A phenylalanine, set between a glycine and a proline in a loop flanked by helices, marks the site considered here. The target is a DUF559 domain-containing protein, possibly a single domain of it, and the binder is a nanobody. All structures and effects on binding are computed estimates, untested by experiment.

Target sequence: MKAMLKLDDEVAGCNLTAARLYGLPLPAHLNERSVHVVTPALNASMTRPGVALHRYKELRTSSFFDLPLISVPQLFVELAPILNVAELTTLGEAAIGPWHGEALTSLSSLRREVTDRDRIHDRKTTESALEMMREGVDSPRETWLRLWLINHGFPEPVIHPAIRCSVVPGVLHPDLGYPEKKVAIEYEGDHHRSSDAQFAADNRRLEALNAAGWTVLRVSKKTNMMQFARILKHHLT

Starting nanobody: QVQLQESGGGLVQPGGSLRLSCAASGSISDIDSMGWYRQPPGKQREWVATISSEGFTNYADSVKGRFAISRDNAKNTVYLQMNDLKPEDTAVYYCNALKDLRFSWGQGTQVTVSS

Structure prediction before any mutation:
């Protein structure tokens, strides 16, 4: 893959290949091993096992760790036909957020790409994802939980609400919350091998939020989400 | 795209009641949630109530205890029962539907609460 991109100056990585090289989140069922490349040369051809050649005359590229890749705004539009709205939203939020230090693009750049193009294969999915995207989201799990709440009739939660707790220095930022009801929601990551120190720190954080009058609900991959919904509704009523 | 048509708006005295209806058209089978929003005169649109496909209901604080959202799946219709109406409830009321994270909106129906 990397060697192929170095051997042919007229191709860049695209599609699933570029998304993986950028470190963008993809659904697990998209595990195809084909190498996707794109060229602005509309008459180009390539017959090579494991390579899918795409052609796009208006191609814009970025150098990402010395690899030629399709620009992130063009990648976002390219992936809409093979992702659903939730998956494209998750990918887009990763691209504009702090997941990799500096953002790969901006929400305004993604919107401009959609506005400037004459034809988009799946305009509805693209526009719906842009409508659902928020800045400052830290992980795919936060995206999933926010969208899950919206899908199940809850008001859209606040992302990283700022909570001042007298028992700890500074401000705490749970993943999501409803400040008017003092309800915080945290996605508990996979801490299968967490240390005793990490466990104690997590408990102190929970106690600090509780002492500030906040109800803290935790969600994990093991959570019964319909039971969580009933508990959340109880606290929001 | 789900098409939505609101009805049931009108003029009512303070303390009165109205029932809004929102009929969904087309082949809707799996709407994830439906809701009501309102736009008071000179203000931005604000959320009122939502009902999920599982029947979870949520309300804005300003309407809790006075408004009730319900759905009739056989008729593909969502209702907003509005009781104890106040002048501040005066607004254009919009129905919306969420399917596959795509919002659809109705054209709105006027509710006026005045003496």
């Amino acid at each position: 893959m990397k060697a192929m991109l170095k051997l042919d100056d007229e191709v860049a990585g695209c599609n699933l290949t570029a998304a993986r090289l950028y470190g963008l989140p993809l659904p697990a069922h998209l595990n195809e091993r084909s190498v996707h490349v794109v060229t602005p040369a509309l008459n180009a051809s390539m017959t090579r096992p494991g390579v899918a050649l795409h052609r796009y005359k208006e191609l814009r590229t970025s150098s990402f760790f010395d690899l030629p890749l399709i620009s992130v705004p063009q990648l976002f539009v390219e992936l809409a036909p093979i992702l659903n709205v939730a998956e494209l939203t998750t990918l887009g939020e990763a691209a504009i957020g702090p997941w990799h230090g500096e953002a790969l693009t901006s929400l305004s750049s993604l919107r401009r790409e959609v506005t400037d193009r004459d034809r988009i294969h799946d305009r509805k999915t693209t526009e719906s994802a842009l409508e659902m995207m928020r800045e400052g989201v830290d992980s795919p799990r936060e995206t999933w939980l926010r969208l899950w709440l919206i899908n199940h009739g809850f008001p859209e939660p606040v992302i990283h609400p700022a909570i001042r707790c007298s028992v700890v220095p500074g401000v705490l930022h749970p993943d999501l919350g409803y400040p008017e009801k003092k309800v915080a929601i945290e996605y508990e990551g996979d801490h299968h091998r967490s240390s005793d120190a990490q466990f104690a720190a997590d408990n102190r954080r929970l106690e600090a939020l509780n002492a500030a009058g906040w109800t803290v609900l935790r969600v994990s991959k093991k959570t019964n989400m319909m039971q969580f919904a009933r508990i959340l509704k109880h606290h929001l009523t | 795209q789900v098409q939505l048509q609101e009805s049931g708006g009108g003029l009512v005295q303070p303390g009165g009641s109205l029932r809004l209806s929102c009929a969904a058209s087309g082949s809707i089978s799996d709407i994830d949630s439906m809701g009501w929003y309102r736009q008071p005169p000179g203000k931005q649109r604000e959320w009122v109530a939502t009902i999920s496909s599982e029947g979870f209901t949520n309300y804005a604080d300003s309407v809790k205890g006075r408004f009730a959202i319900s759905r009739d799946n056989a008729k593909n219709t969502v209702y907003l029962q509005m009781n104890d109406l106040k002048p501040e409830d005066t607004a254009v009321y919009y129905c919306n539907a969420l399917k596959d994270l795509r919002f659809s909106w109705g054209q709105g129906t006027q509710v006026t609460v005045s003496s």

Numbering is sequential along each chain, without an antibody scheme. The nanobody's CDR2 lies along the target's G153–F154–P155 loop, while CDR3 meets helical residues including V85, M132 and I150. Every substitution is in the nanobody, and each variant is compared with the baseline, the best design so far.

## Tryptophan in CDR3

Of the starting design and the D100→W variant, the predicted better binder is by far the starting design. The aspartate only grazes target V85, yet with tryptophan the model finds no reliable binding pose. So light a contact does not explain the loss, though the bulky ring may disturb the shape of CDR3.

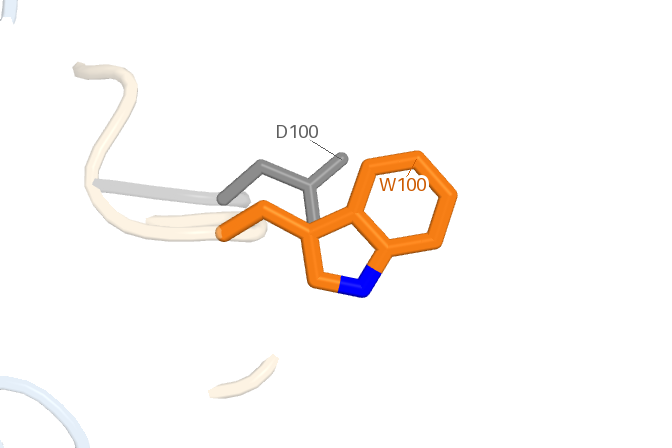
D100→W, with no target residue close enough to draw; close-ups show old side chains in gray, new ones in orange and target residues in blue. The close-ups each come from a single predicted structure, whose polar contacts are dashed; a bond that most other predictions lack is treated as absent in the text.

## Methionine in CDR2

Next to the baseline, the F56→M variant is predicted to bind better. Phenylalanine rests against target M226, A229 and R230. Methionine gives up M226, keeps the other two and reaches F154 and K233, perhaps because a flexible nonpolar chain follows this surface more easily than a rigid ring. This variant becomes the baseline.

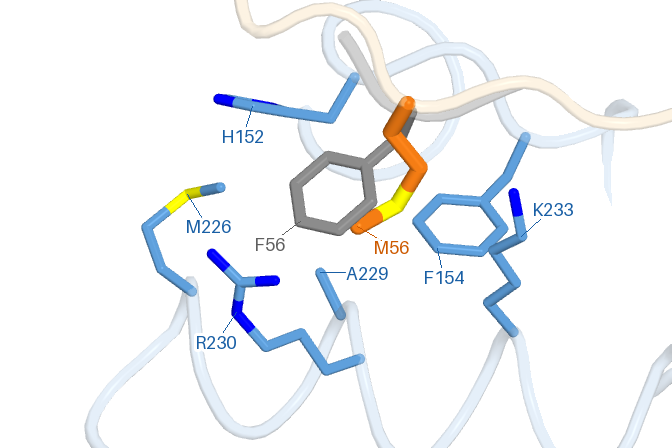
F56→M beside target F154, M226, A229, R230 and K233.

## Changes in CDR1 and CDR2

D32→L + S33→G + T57→S appears strongly detrimental to predicted binding, and no dependable pose emerges. In the baseline, D32 lies against target N151, S33 brushes I150, N151 and G153, and T57 hydrogen-bonds to K233. Glycine may loosen CDR1, and leucine may suit its polar neighbor poorly, but the effects cannot be separated.

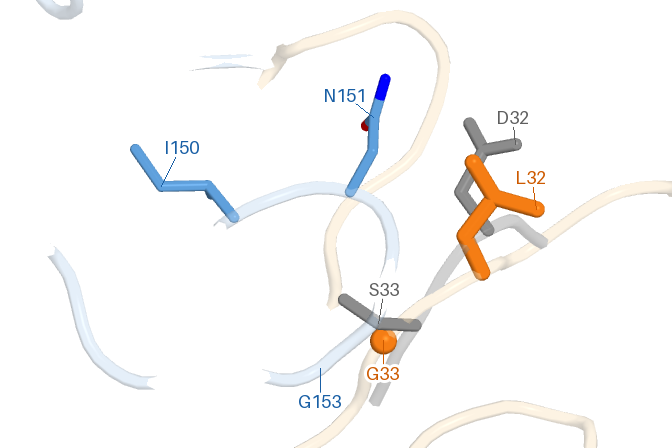
D32→L and S33→G near target I150, N151 and G153.

## Polar side chains in CDR3

According to the structural model, E54→D + L98→N + F103→R leaves binding about the same. N98 trades packing on target I150 for a hydrogen bond to N151, and R103 keeps contact with M132 while forming a salt bridge to E131. The shorter D54 nearly loses M226, and nanobody M56 leaves A229 and R230. Polar gains plausibly offset lost packing, and the baseline stays.

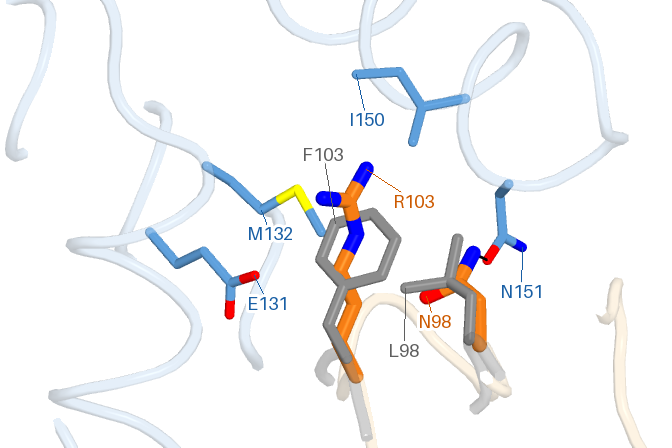
F103→R and L98→N with target E131, M132, I150 and N151.

## Larger polar side chains

If S33→T + L98→R + F103→Y is tested, it should come out far behind the baseline. The model cannot place it with confidence. Baseline L98 and F103 cover the nonpolar target residues I150 and M132. Since both positions have just accepted polar replacements, arginine's size at 98 or crowding at 33 seems a likelier cause than polarity alone.

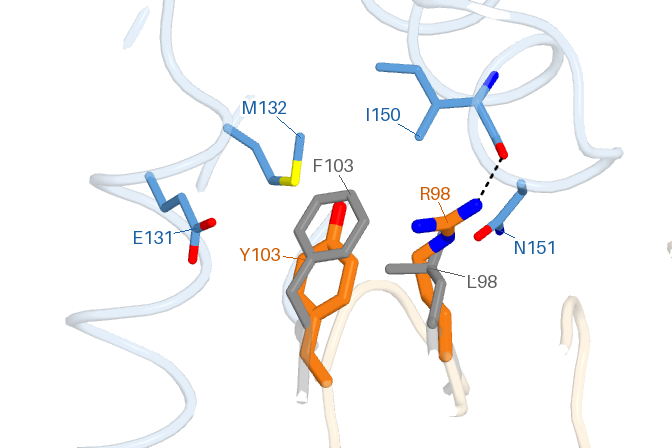
F103→Y and L98→R near target E131, M132, I150 and N151.

## Alanine, proline and serine

Between the baseline and S33→A + E54→P + L101→S, the prediction heavily favors the baseline. The variant has no convincing pose. L101 sits in a hydrophobic patch formed by target V85, A86, M132 and L147, which a small polar serine would leave largely unfilled. Losing the hydroxyl at 33, or E54's contact with target M226, may also contribute.

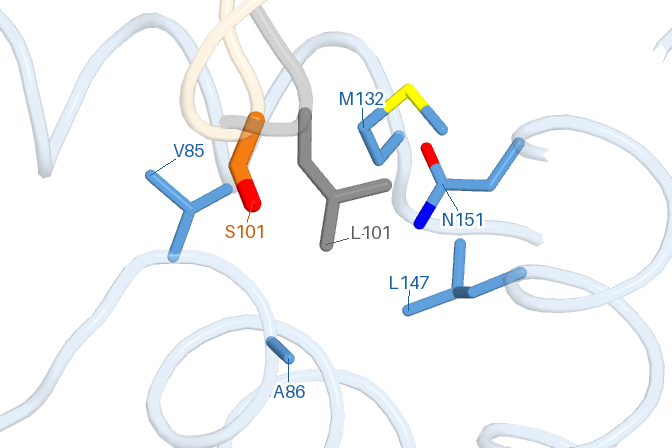
L101→S, with the variant laid onto the earlier pose, beside target V85, A86, M132 and L147.

## Three rings

Compared with the baseline, N58→P + L101→Y + F103→H is expected to bind much worse. Again no pose is trustworthy. Proline cannot reproduce the hydrogen bond from N58 to the backbone of target G153. Tyrosine may be too large for the patch around L101, and histidine offers target M132 a more polar surface than phenylalanine does.

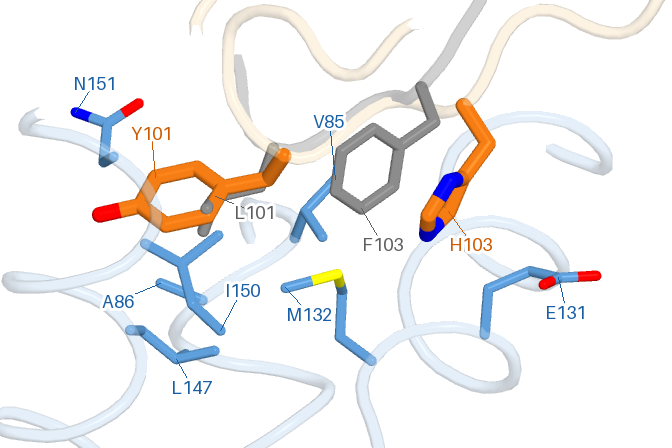
L101→Y and F103→H near target V85, A86, E131, M132 and L147.

## Along the target loop

T50→Q + N58→Y + F103→V appears beneficial to binding in the model. Where threonine simply touches target G153, the longer glutamine hydrogen-bonds to the backbone of both G153 and F154. Y58 gives up asparagine's bond to G153 but spreads across F154, P155, L236 and T237, while V103 contacts E131 instead of M132.

Elsewhere, nanobody E54 exchanges target M226 for a salt bridge with K233, and nanobody D61 gains a backbone hydrogen bond to target E180. Positions 50 and 58 seem to divide the work, one bonding and one packing, although neither is tested alone here. All three substitutions enter the baseline.

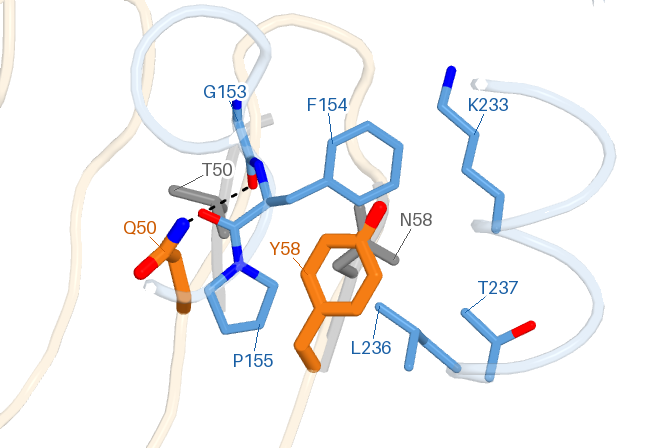
N58→Y and T50→Q against target G153, F154, P155, L236 and T237.

## Nonpolar exchanges

The model indicates that Y58→F + L101→F + V103→I greatly decreases binding. F58 keeps tyrosine's partners and adds target G153 and K233, F101 keeps most of leucine's but loses I150, and I103 adds M132. Meanwhile, nanobody E54 loses its salt bridge, and nanobody R102 loses contact with target V85 and a hydrogen bond to the K124 backbone. The ring at 101 may displace its neighbor, but the contacts only partly explain so large a drop.

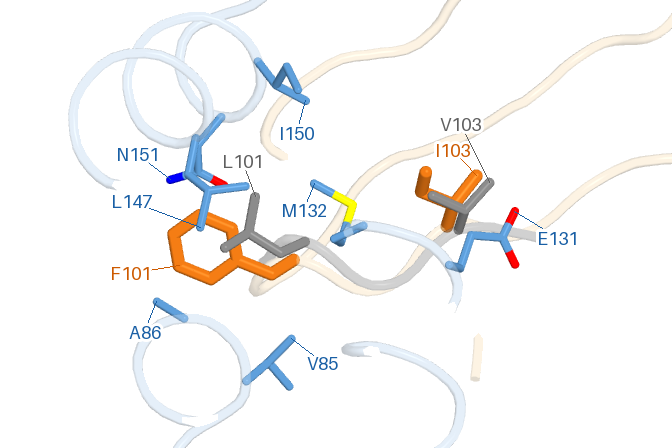
L101→F and V103→I among target V85, A86, E131, M132, L147 and I150.

## Shorter side chains at 50, 58 and 102

In a test, Q50→T + Y58→S + R102→G would be expected to trail the baseline badly. No reliable pose is found. The changes remove glutamine's reach to the target loop backbone, tyrosine's broad packing, and the arginine side chain that meets target V85, K124 and T125. Both ends of the interface probably suffer together.

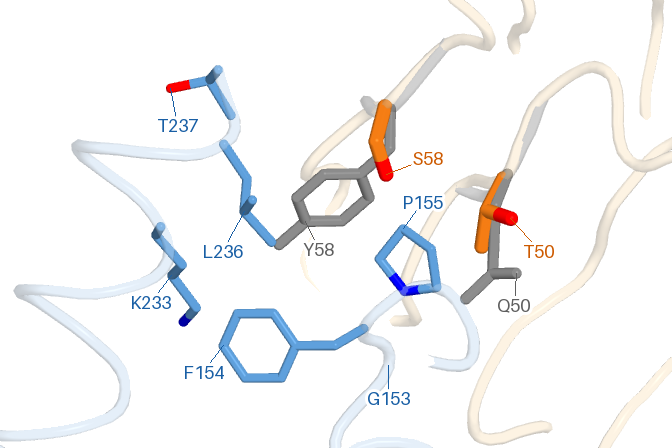
Y58→S and Q50→T, with the variant laid onto the earlier pose, near target G153, F154, P155 and L236.

## Shorter side chains at 50, 100 and 101

Of the baseline and Q50→T + D100→S + L101→G, the baseline is predicted to be much the better binder. The variant cannot be placed with any certainty. D100 has only glancing contacts with target V85 and N151, and threonine at 50 supported a pose in earlier designs. Suspicion therefore falls mainly on glycine, which would empty the hydrophobic patch.

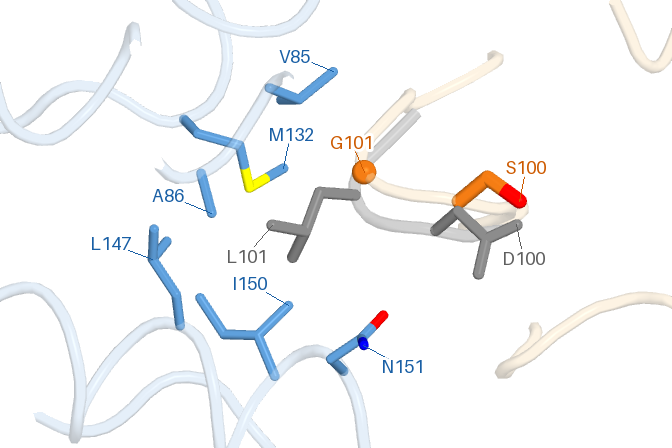
L101→G and D100→S, with the variant laid onto the earlier pose, near target V85, A86, M132 and L147.

## Arginine at 58

Next to the baseline, Y58→R is predicted to bind far worse. The nanobody adopts a different pose, with arginine against target F65 instead of F154, P155, L236 and T237. This single substitution shows that position 58 matters in the model. A long, positively charged chain probably suits that largely nonpolar surface poorly.

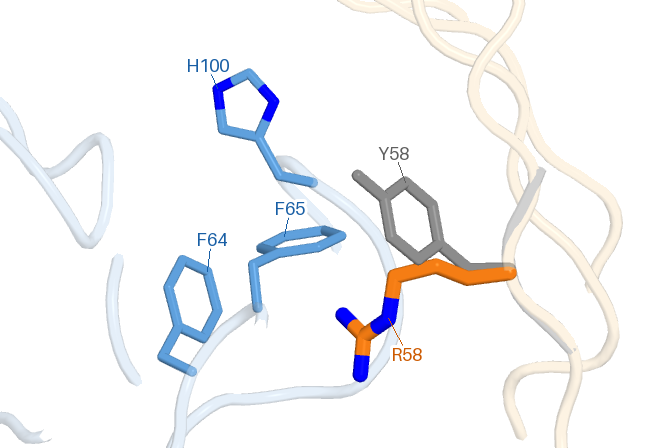
Y58→R near target F64, F65 and H100, with the old binder laid onto the new pose.

## Branched chains and a tyrosine

M56→V + L98→I + R102→Y appears to improve predicted binding. I98 keeps target I150 and adds M132. Y102 loses arginine's hydrogen bond to the K124 backbone, but retains the one to T125 and packs against V85, K124 and T125. An uncharged ring may be more comfortable than arginine beside a lysine, though the credit cannot be divided.

V56 leaves target K233 and only skims T237, suggesting that position 56 now bears little load. Nanobody Q1 also gains contact with target K124. This variant becomes the baseline.

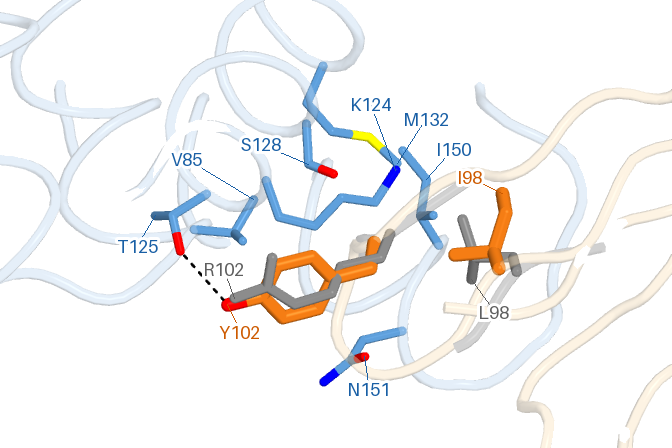
R102→Y and L98→I with target V85, K124, T125, M132 and I150.

## Proline, lysine and glutamine

According to the model, E54→P + Y58→K + L101→Q sharply decreases binding. The pose changes: P54 and K58 make no lasting contact, and Q101 lies against target W99, away from leucine's patch. Losing the salt bridge to target K233 along with two nonpolar anchors probably leaves too little to hold the original arrangement.

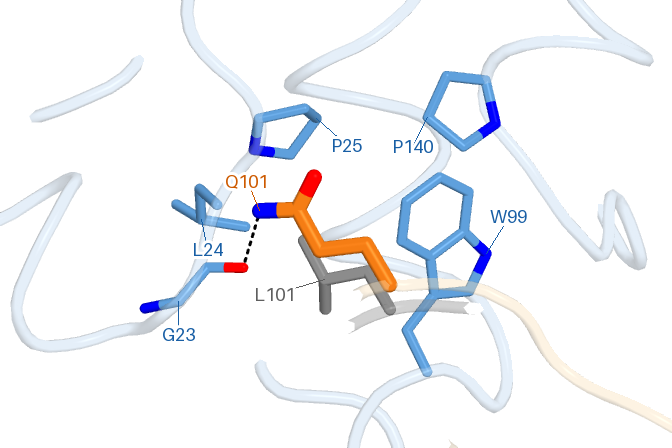
L101→Q near target L24, P25 and W99, with the old binder laid onto the new pose.

## Threonine, glycine and asparagine

If D32→T + Y58→G + Y102→N is tested, it should fall far behind the baseline. T32 gains a hydrogen bond to the backbone of target I150, but G58 has no stable contact and N102 keeps only K124. The pose shifts, bringing nanobody S52 and E54 onto the target loop while Q50 loses its hydrogen bonds and W47 leaves target P155. The new contacts seem unable to replace the two aromatic rings.

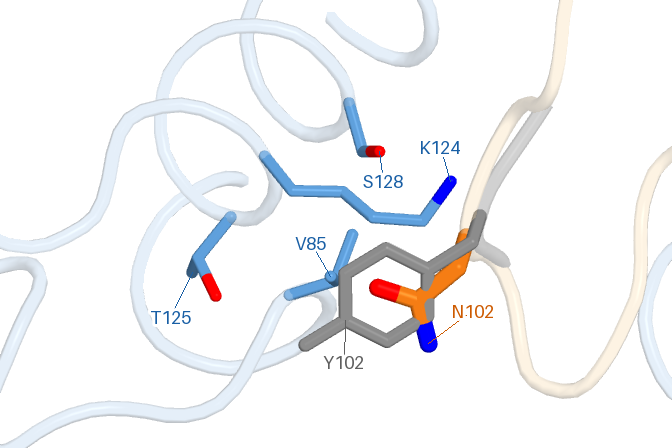
Y102→N beside target V85, K124, T125 and S128.

## What the target asks of a binder

The best design is the M56→V + L98→I + R102→Y variant. Relative to the start it carries T50→Q + F56→V + N58→Y + L98→I + R102→Y + F103→V, and it is predicted to bind far better, with a confidently modeled interface.

Final nanobody: QVQLQESGGGLVQPGGSLRLSCAASGSISDIDSMGWYRQPPGKQREWVAQISSEGVTYYADSVKGRFAISRDNAKNTVYLQMNDLKPEDTAVYYCNAIKDLYVSWGQGTQVTVSS

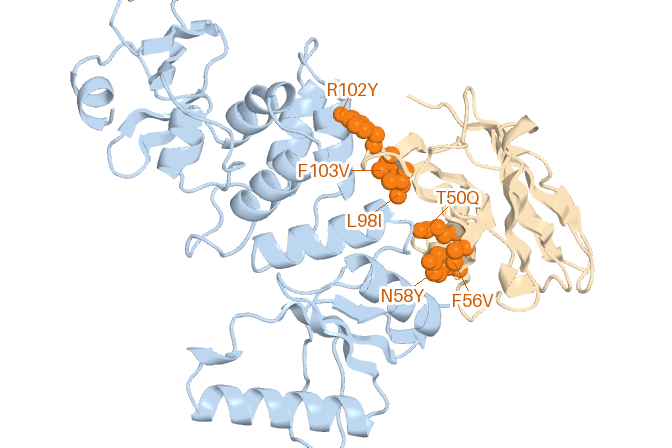
The final complex, with the target pale blue, the nanobody pale orange and side chains that differ from the start as orange spheres.

The predictions favor two anchoring regions. At the target's G153–P155 loop, they favor glutamine at nanobody position 50 for backbone hydrogen bonds, W47 against P155, and tyrosine at 58 reaching to L236 and T237. Nanobody E54 and D61 add salt bridges to target K233 and K181.

On the target's helices, they favor leucine at 101 in the V85, A86, M132 and L147 patch, isoleucine at 98 over M132 and I150, and tyrosine at 102 against K124 and T125. Positions 56 and 103 accept varied side chains, with valine at both in the best design.

The clearest changes to avoid are tryptophan at 100 and arginine at 58, each highly unfavorable alone in the model. Every variant that replaces S33, L101 or Y58 also fares much worse. Most of these carry several substitutions, so they argue for keeping those residues without establishing the cost of each change.